# Designing a minibinder against QueH

QueH is a bacterial epoxyqueuosine reductase, the enzyme that completes the modified tRNA nucleoside queuosine.

Target sequence: MAEKELLLHCCCAPCLIAPFYKLKAEGKELTAFWFNPNIHPLLEYQKRRDTLRDFAGKENIELLEQDEYGLMNFLQTTLKDINNRCQYCYETRLNAVAKTAKELCYSSFSTTMLYSKYQKHELIVDIALKMSAKYGIDFFYEDWRSLWWEGRKLAKEAGLYRQQYCGCIFSEEERYREQIQRDRPKENKDLSD

Starting 63-residue binder: QNRPKLNPEQVRVTERNVRRVLRRRRTLLRELQKAKKGERRAIRAQIRTNRRVLARLLEMLEQ

In silico complex, binder last:
């Protein structure tokens, strides 16, 4: 209540747990922010959101939500250039957390995407710096990728749902591409369905 | 460069971001000095990324 130091966009609970404990050990307060319209399908979206709600509740982390399932808007924007869709996903979430941090008088914003070894870290930073300038709100940059294995261990020990793909429907298809190819019917199979 | 020019408020925010990055750099250097052998590679990687963020912030100010 007394200070609104950091509004932290959270892509998921497993991405939050290690950065949270590090910030807590440093005496830094944070408010978690859920806004992930890039996560599909609906049941995966709900599972990641509900896991974050449960973790935040157990750790007494204040959680703000912009609870929007965004498949249709995502498709309308990204189908034109699927290979560059991550730009849209980063911009959408970083724009929202920076705007919300300014409107609610937080000192700064950041994102748990900086924890991921598999995200486009430099692109996330570039977009976040642009949003910082756009809204007049400080960007709290820290490279949490060194916490990757510690965070995975913590998430497993805490029983958190651990996702299998980045979040969007295209990343789900990419993650399982080999399985999809193995399961394709052979050319002369019966089409009795 | 094709960056838009910063207005005075945006300059102030960008300068605050520079100060935060420099404070973080000082902390990382202290951590490196105290680090165990297994920790040094990760801290050095963080210092390199911090330097790149600083460079981007300075580019934003150099209009």
């Amino acid at each position: 209540m007394a200070e609104k130091e950091l509004l932290l966009h959270c892509c998921c609970a497993p991405c939050l747990i290690a950065p949270f404990y590090k910030l807590k050990a440093e005496g830094k307060e944070l408010t978690a922010f859920w806004f992930n319209p890039n996560i599909h399908p609906l049941l995966e979206y709900q599972k990641r959101r509900d896991t974050l709600r449960d973790f935040a509740g157990k750790e007494n982390i204040e959680l703000l939500e912009q609870d929007e399932y965004g498949l249709m808007n995502f498709l309308q924007t990204t189908l034109k250039d699927i290979n560059n869709r991550c730009q849209y996903c980063y911009e959408t979430r970083l724009n929202a957390v920076a705007k919300t941090a300014k409107e609610l008088c937080y000192s700064s914003f950041s994102t748990t995407m900086l924890y991921s070894k598999y995200q486009k870290h430099e692109l996330i930073v570039d977009i976040a710096l642009k949003m910082s300038a756009k809204y007049g709100i400080d960007f709290f940059y820290e490279d949490w990728r060194s916490l990757w294995w510690e965070g995975r261990k913590l998430a497993k020990e805490a029983g958190l749902y651990r996702q299998q793909y980045c979040g969007c429907i295209f990343s789900e298809e990419e993650r399982y591409r080999e399985q999809i190819q193995r399961d394709r019917p052979k050319e002369n199979k019966d089409l009795s369905d | 460069q094709n960056r838009p020019k910063l207005n005075p408020e945006q300059v102030r925010v960008t300068e605050r971001n520079v100060r935060r990055v420099l404070r973080r750099r000082r902390t990382l250097l202290r951590e490196l000095q105290k680090a165990k052998k297994g920790e040094r590679r990760a801290i050095r990687a963080q210092i390199r990324t911090n330097r790149r963020v600083l460079a981007r912030l300075l580019e934003m100010l150099e209009q």

The site spans a target helix running through E122, V125 and L129 to A133, and the stretch from G136 to S146 that follows it. The binder meets this surface with two helices. All structures and outcomes here are computed, and none comes from an experiment. Each design is made from the current lead and compared with it. Swaps always refer to binder residues.

## Contacts on both helices

The first design is Q10H+N17E+L57E. Q10 hydrogen-bonds to the backbone of target A133, N17 bonds to target S132 and the F139 backbone, and L57 rests on target L129. The modelled interaction gets far weaker, with no reliable placement of the binder. Glutamate cannot donate hydrogen bonds as N17 does and is a poor partner for leucine, but the effects cannot be separated.

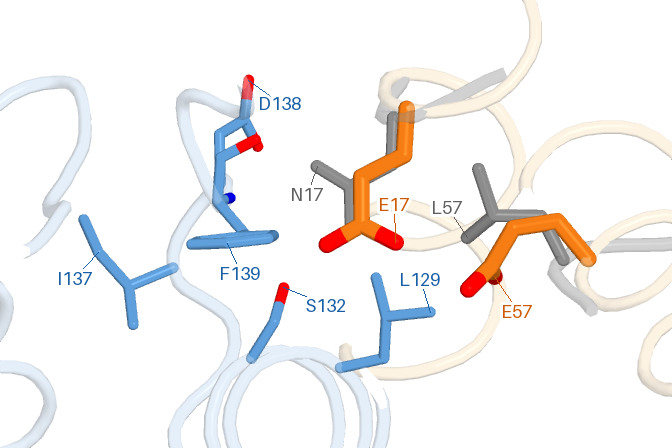
N17E and L57E overlaid on the earlier pose near target L129, S132 and F139, with old side chains gray, new ones orange and target residues blue. Throughout, dashed lines are the polar contacts of just the one model drawn; a bond that most other predictions lack is treated as absent in the text.

In Q46E+V53I, the outgoing Q46 touches target D143 and bonds to S146, while V53 lies against target V125 and Y141. This design is predicted to bind better and becomes the current lead. E46 keeps only the D143 contact, and I53 also reaches target L129. Fuller hydrophobic packing may help, though neither swap is tested alone.

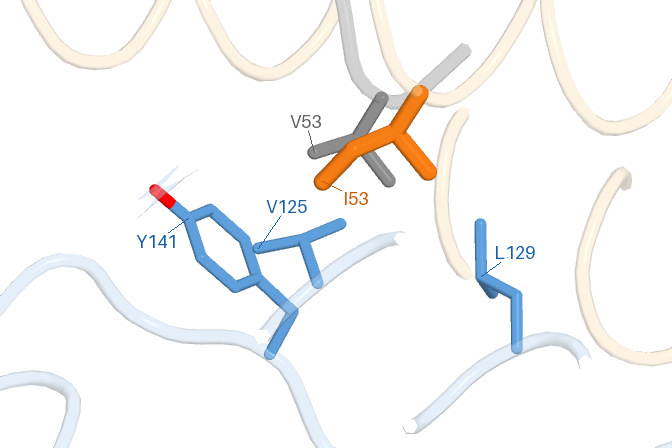
V53I beside target V125, L129 and Y141.

Q10L+R16Q replaces a glutamine that now only grazes target A133 and K134, and an arginine that forms a salt bridge with target D138. It is expected to be a weaker binder. The pose shifts and neither new residue holds a steady contact, so the lost charge pair may have helped position helix 1.

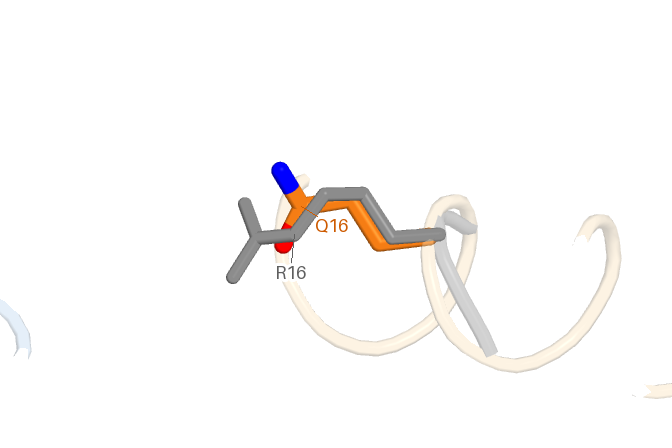
R16Q, with the old binder overlaid on the new pose and no target residue close enough to draw.

## Position 53 and the surrounding surface

T27R+A45R+I53V changes two residues without lasting target contacts, plus the isoleucine against target V125, L129 and Y141. The result is inferior by the score. R27 only brushes target E26, R45 finds no partner, V53 loses L129, and binder T49 slips off target Y141. The added charges apparently offer little to offset the thinner packing.

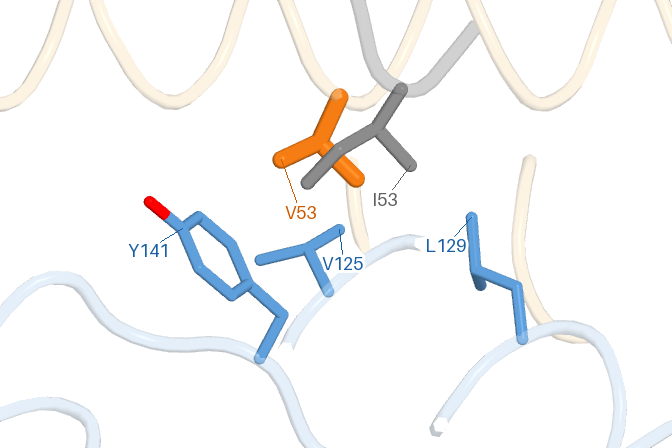
I53V near target V125, L129 and Y141.

N17H+I53V+R56M alters the asparagine bonded to target S132 and F139, the same isoleucine, and an arginine lying on target L129. It is predicted to bind far worse, and the model cannot settle on a complex. A histidine ring may not reproduce N17's two bonds, although the other swaps could also be responsible.

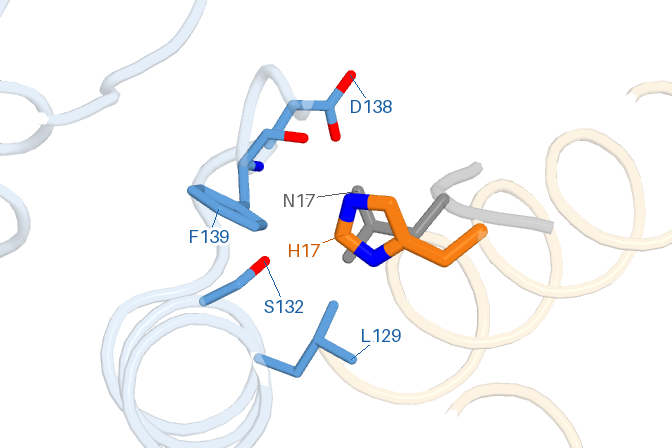
N17H near target S132, D138 and F139.

R20N+I53V+E62A exchanges an arginine paired with target D138, the isoleucine again, and a glutamate with no steady partner. The modelled interaction gets stronger, and all three swaps are carried forward. N20 hydrogen-bonds to D138, V53 touches only Y141, and A62 stays free. Binder R24 gains a salt bridge to target E26 and T49 a bond to target D143, though E46 nears the like-charged target E142. The interface may be settling differently, but no single swap can be credited.

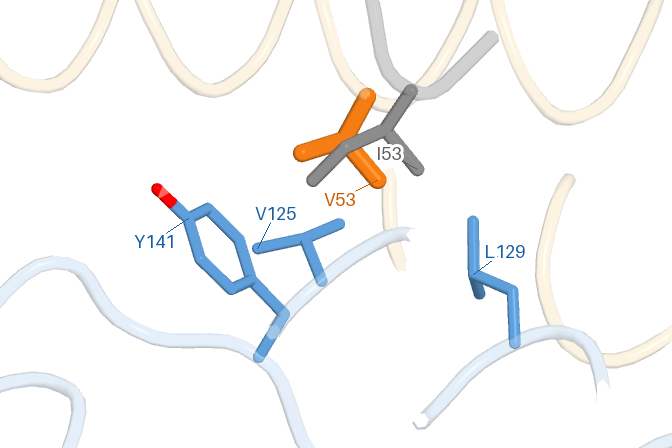
I53V alongside target V125, L129 and Y141.

## Helix 2 and the target's acidic residues

R56I replaces an arginine that now forms a salt bridge with target D126, touches L129 and sits near the positive K130. This design is expected to be a much weaker binder. I56 keeps only the L129 contact, suggesting that the salt bridge is worth more than relief from the nearby like charge.

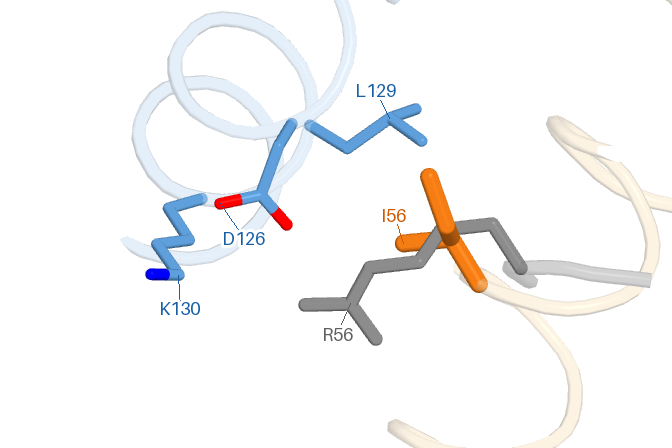
R56I with target D126, L129 and K130.

R52Y changes a residue that is hardly in contact with target E122. Predicted binding is better, making this the current lead. Y52 lies against target E122 and V125 and hydrogen-bonds to D126. Tyrosine probably suits this mixed surface because its ring covers nonpolar atoms while its hydroxyl serves a carboxylate.

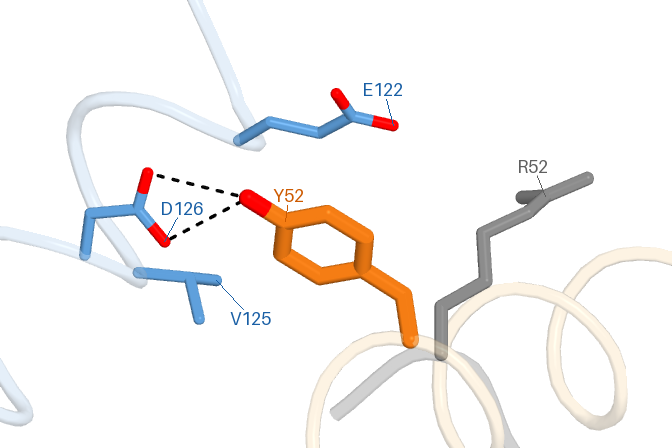
R52Y against target E122, V125 and D126.

E46A shortens the glutamate resting on target D143. The modelled interaction weakens. Alanine scarcely reaches D143, so the longer side chain's contact seems useful even between two acidic residues.

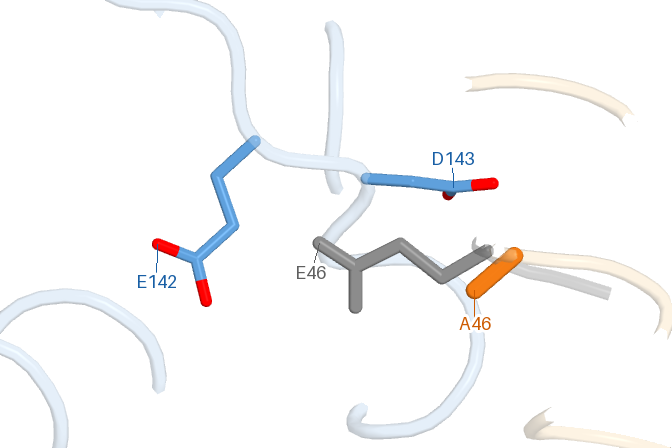
E46A near target E142 and D143.

R56I is tried again with Y52 present, where the arginine still pairs with target D126. The design is far inferior by the score. I56 touches target L129, and binder R24 loses its bridge to target E26. Tyrosine's bond to D126 evidently does not substitute for the charge pair.

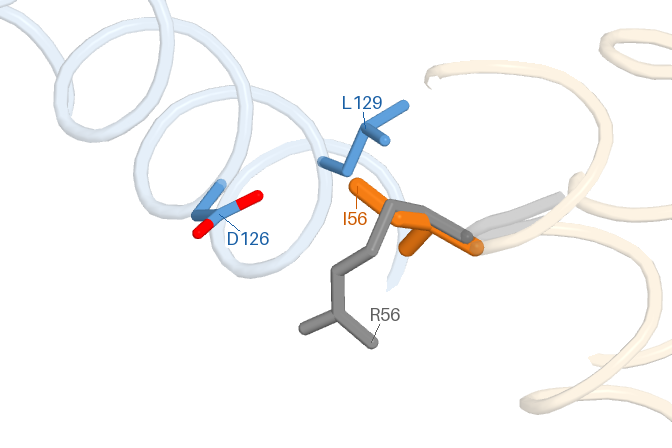
R56I between target D126 and L129.

## The G136 loop and the E122 patch

V13A trims the valine that sits against target G136 and I137. It is predicted to bind much worse. A13 keeps G136 but loses I137, and new contacts from binder V53 and R56 to target L129 do not compensate. Valine's two methyl groups probably fill a space that alanine leaves open.

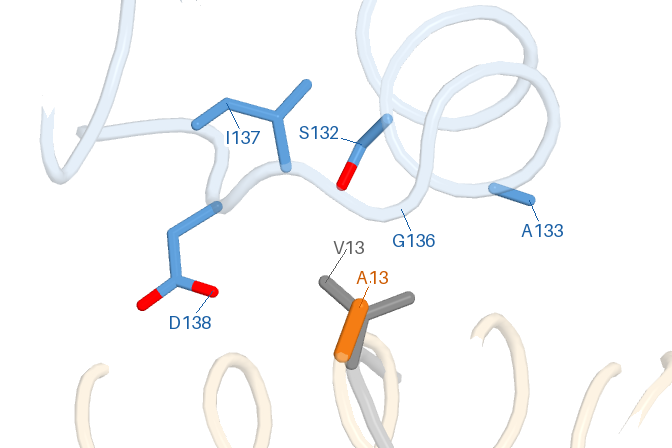
V13A at target G136 and I137.

In A42S+Y52R+E59A, A42 grazes target S146, Y52 engages target E122, V125 and D126, and E59 has no steady partner. A weaker binder is expected. S42 and A59 change no contacts, while R52 bridges to E122 but approaches the positive target R145, and binder T49 leaves target Y141. Losing tyrosine is the likeliest cause, given the earlier gain from R52Y alone.

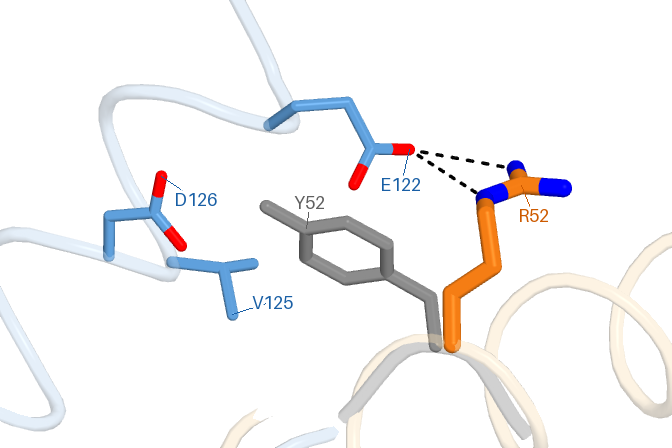
Y52R near target E122, V125 and D126.

Q10N+V13I shortens the glutamine on target A133 and enlarges the valine on target G136 and I137. The modelled interaction becomes far weaker, and no dependable pose emerges. Isoleucine may crowd the loop, or asparagine may fall short of A133.

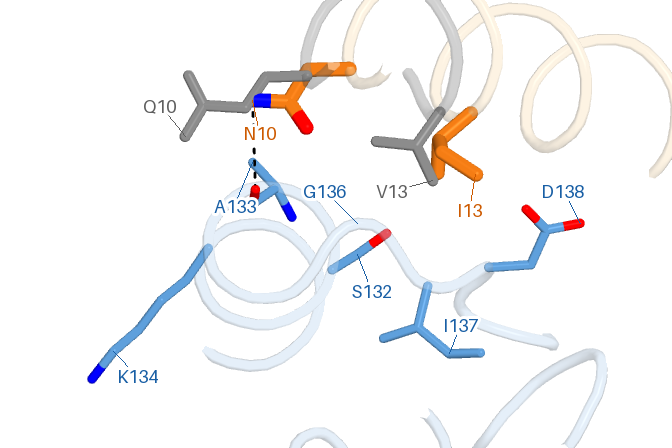
Q10N and V13I near target A133, G136 and I137.

V13L changes only that valine against target G136 and I137. This design is predicted to bind far worse, again without a convincing placement. With both alanine and leucine faring badly alone, the spot seems to call for valine's size and shape.

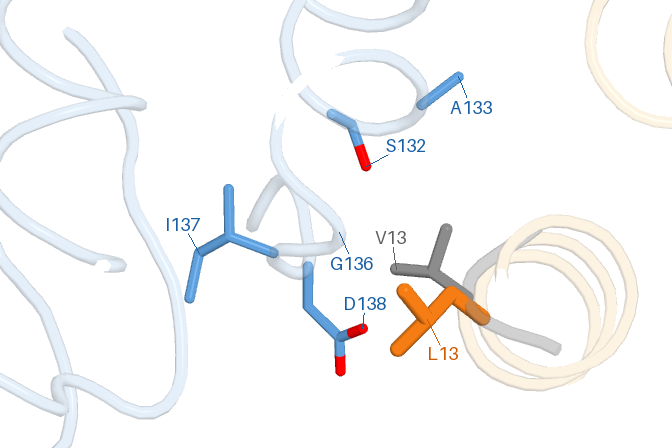
V13L beside target G136 and I137.

## Around target Y141 and D143

T49F replaces a threonine that touches target Y141 and hydrogen-bonds to D143. The design is superior by the score and becomes the current lead. F49 contacts target H121, E122, V125 and Y141, and binder Y52 now also leans on target D126. The ring likely fills a largely nonpolar hollow, repaying the lost hydrogen bond.

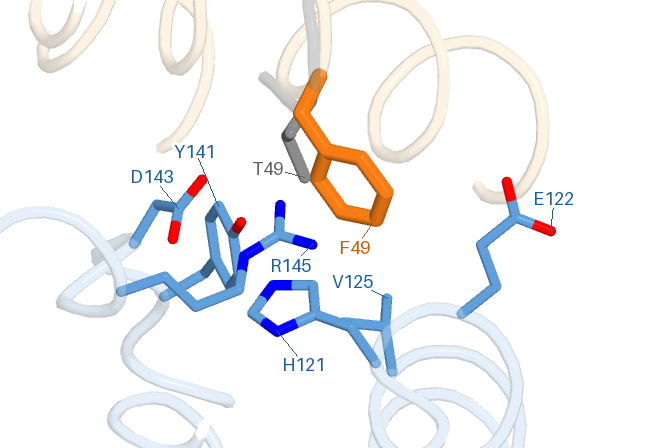
T49F among target H121, E122, V125 and Y141.

Y52R, now alone, removes the tyrosine that lies on target E122 and D126 and bonds to the latter. It is expected to be a far weaker binder. R52 makes only a salt bridge to E122, which appears to be worth less than the ring's packing and hydrogen bond together.

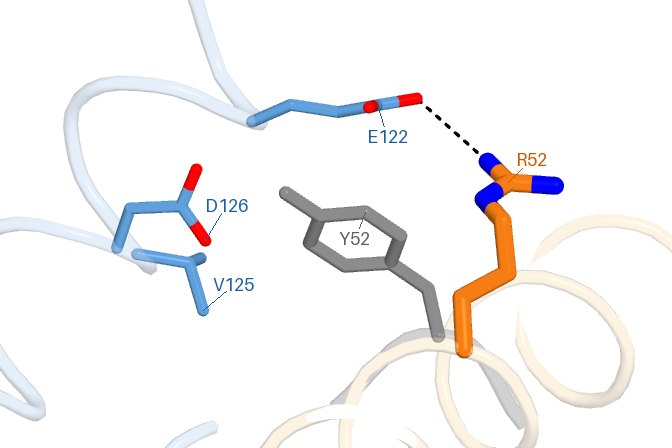
Y52R with target E122, V125 and D126.

V13I+E46R+F49P changes the valine on target G136 and I137, the glutamate now bonded to the target D143 backbone, and the phenylalanine between target H121, E122, V125 and Y141. The modelled interaction is much weaker. I13 loses I137, R46 bridges to target E26 and E142, and P49 touches only D143. The new salt bridges apparently cannot offset the lost packing, and proline may also distort helix 2.

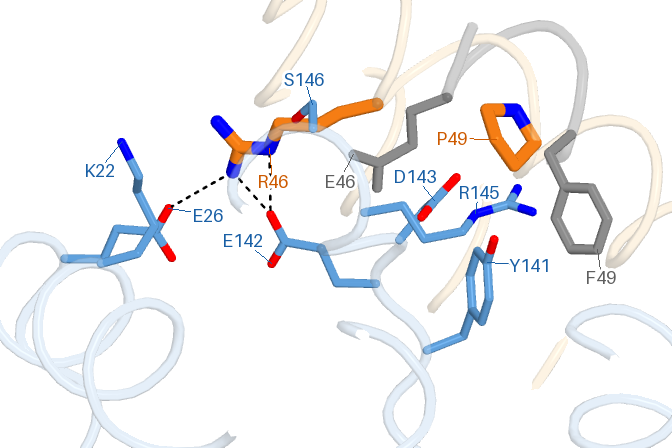
F49P and E46R near target E26, Y141, E142 and D143.

E46A is repeated with F49 present, where the glutamate both rests on target D143 and bonds to its backbone. It is predicted to bind far worse. A46 hardly meets D143, and binder V13 loses target I137. The backbone bond, which alanine cannot make, may explain why the cost is larger this time.

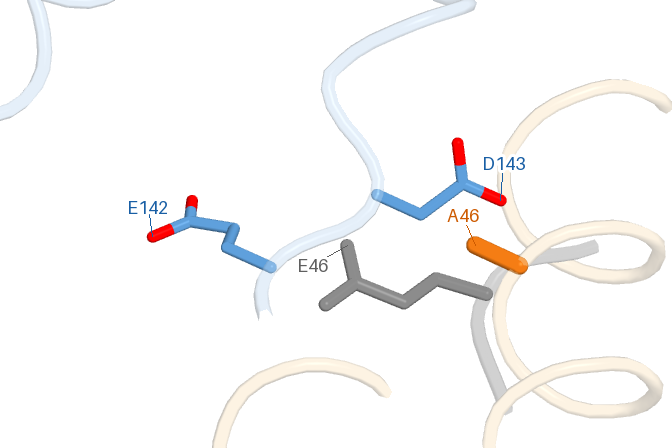
E46A beside target E142 and D143.

## The resulting binder

The best design overall is the one produced by T49F, carrying R20N+Q46E+T49F+R52Y+E62A relative to the start. It is predicted to bind far better than the starting design, with a confidently modelled interface.

Final sequence: QNRPKLNPEQVRVTERNVRNVLRRRRTLLRELQKAKKGERRAIRAEIRFNRYVLARLLEMLAQ

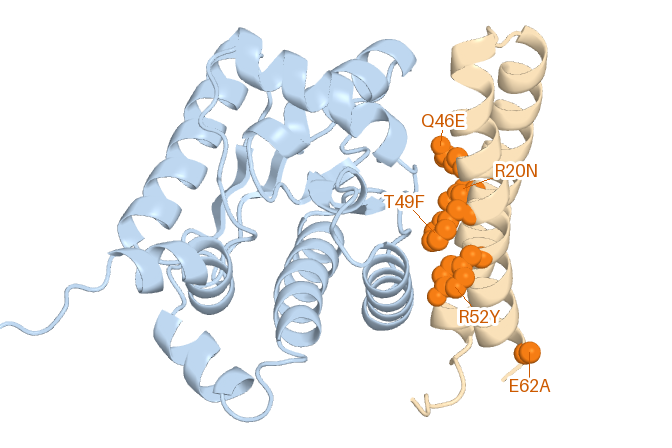
The final complex, with the target pale blue, the binder pale orange and side chains that differ from the start as orange spheres.

## What the target wants

On helix 2, the predictions favor aromatic rings: phenylalanine at 49 against target V125 and Y141, and tyrosine at 52 across target E122 and D126. They also favor arginine at 56 to pair with D126, and glutamate over alanine at 46 to reach target D143. Binder V53, L57 and M60 add nonpolar contacts with target Y141 and L129, though their individual worth is untested.

On helix 1, the predictions favor valine at 13 against target G136 and I137. Binder Q10 on target A133, R16 on D138 and N17 on S132 and F139 are sensible to keep, although they are only changed in combinations. Binder N20 and R24 complete this side by meeting target D138 and E142.

The modelled results argue against resizing V13, making position 56 hydrophobic, trimming E46, or giving up either ring. Although the site is rich in acidic residues, an extra salt bridge does not make up for lost packing in these predictions.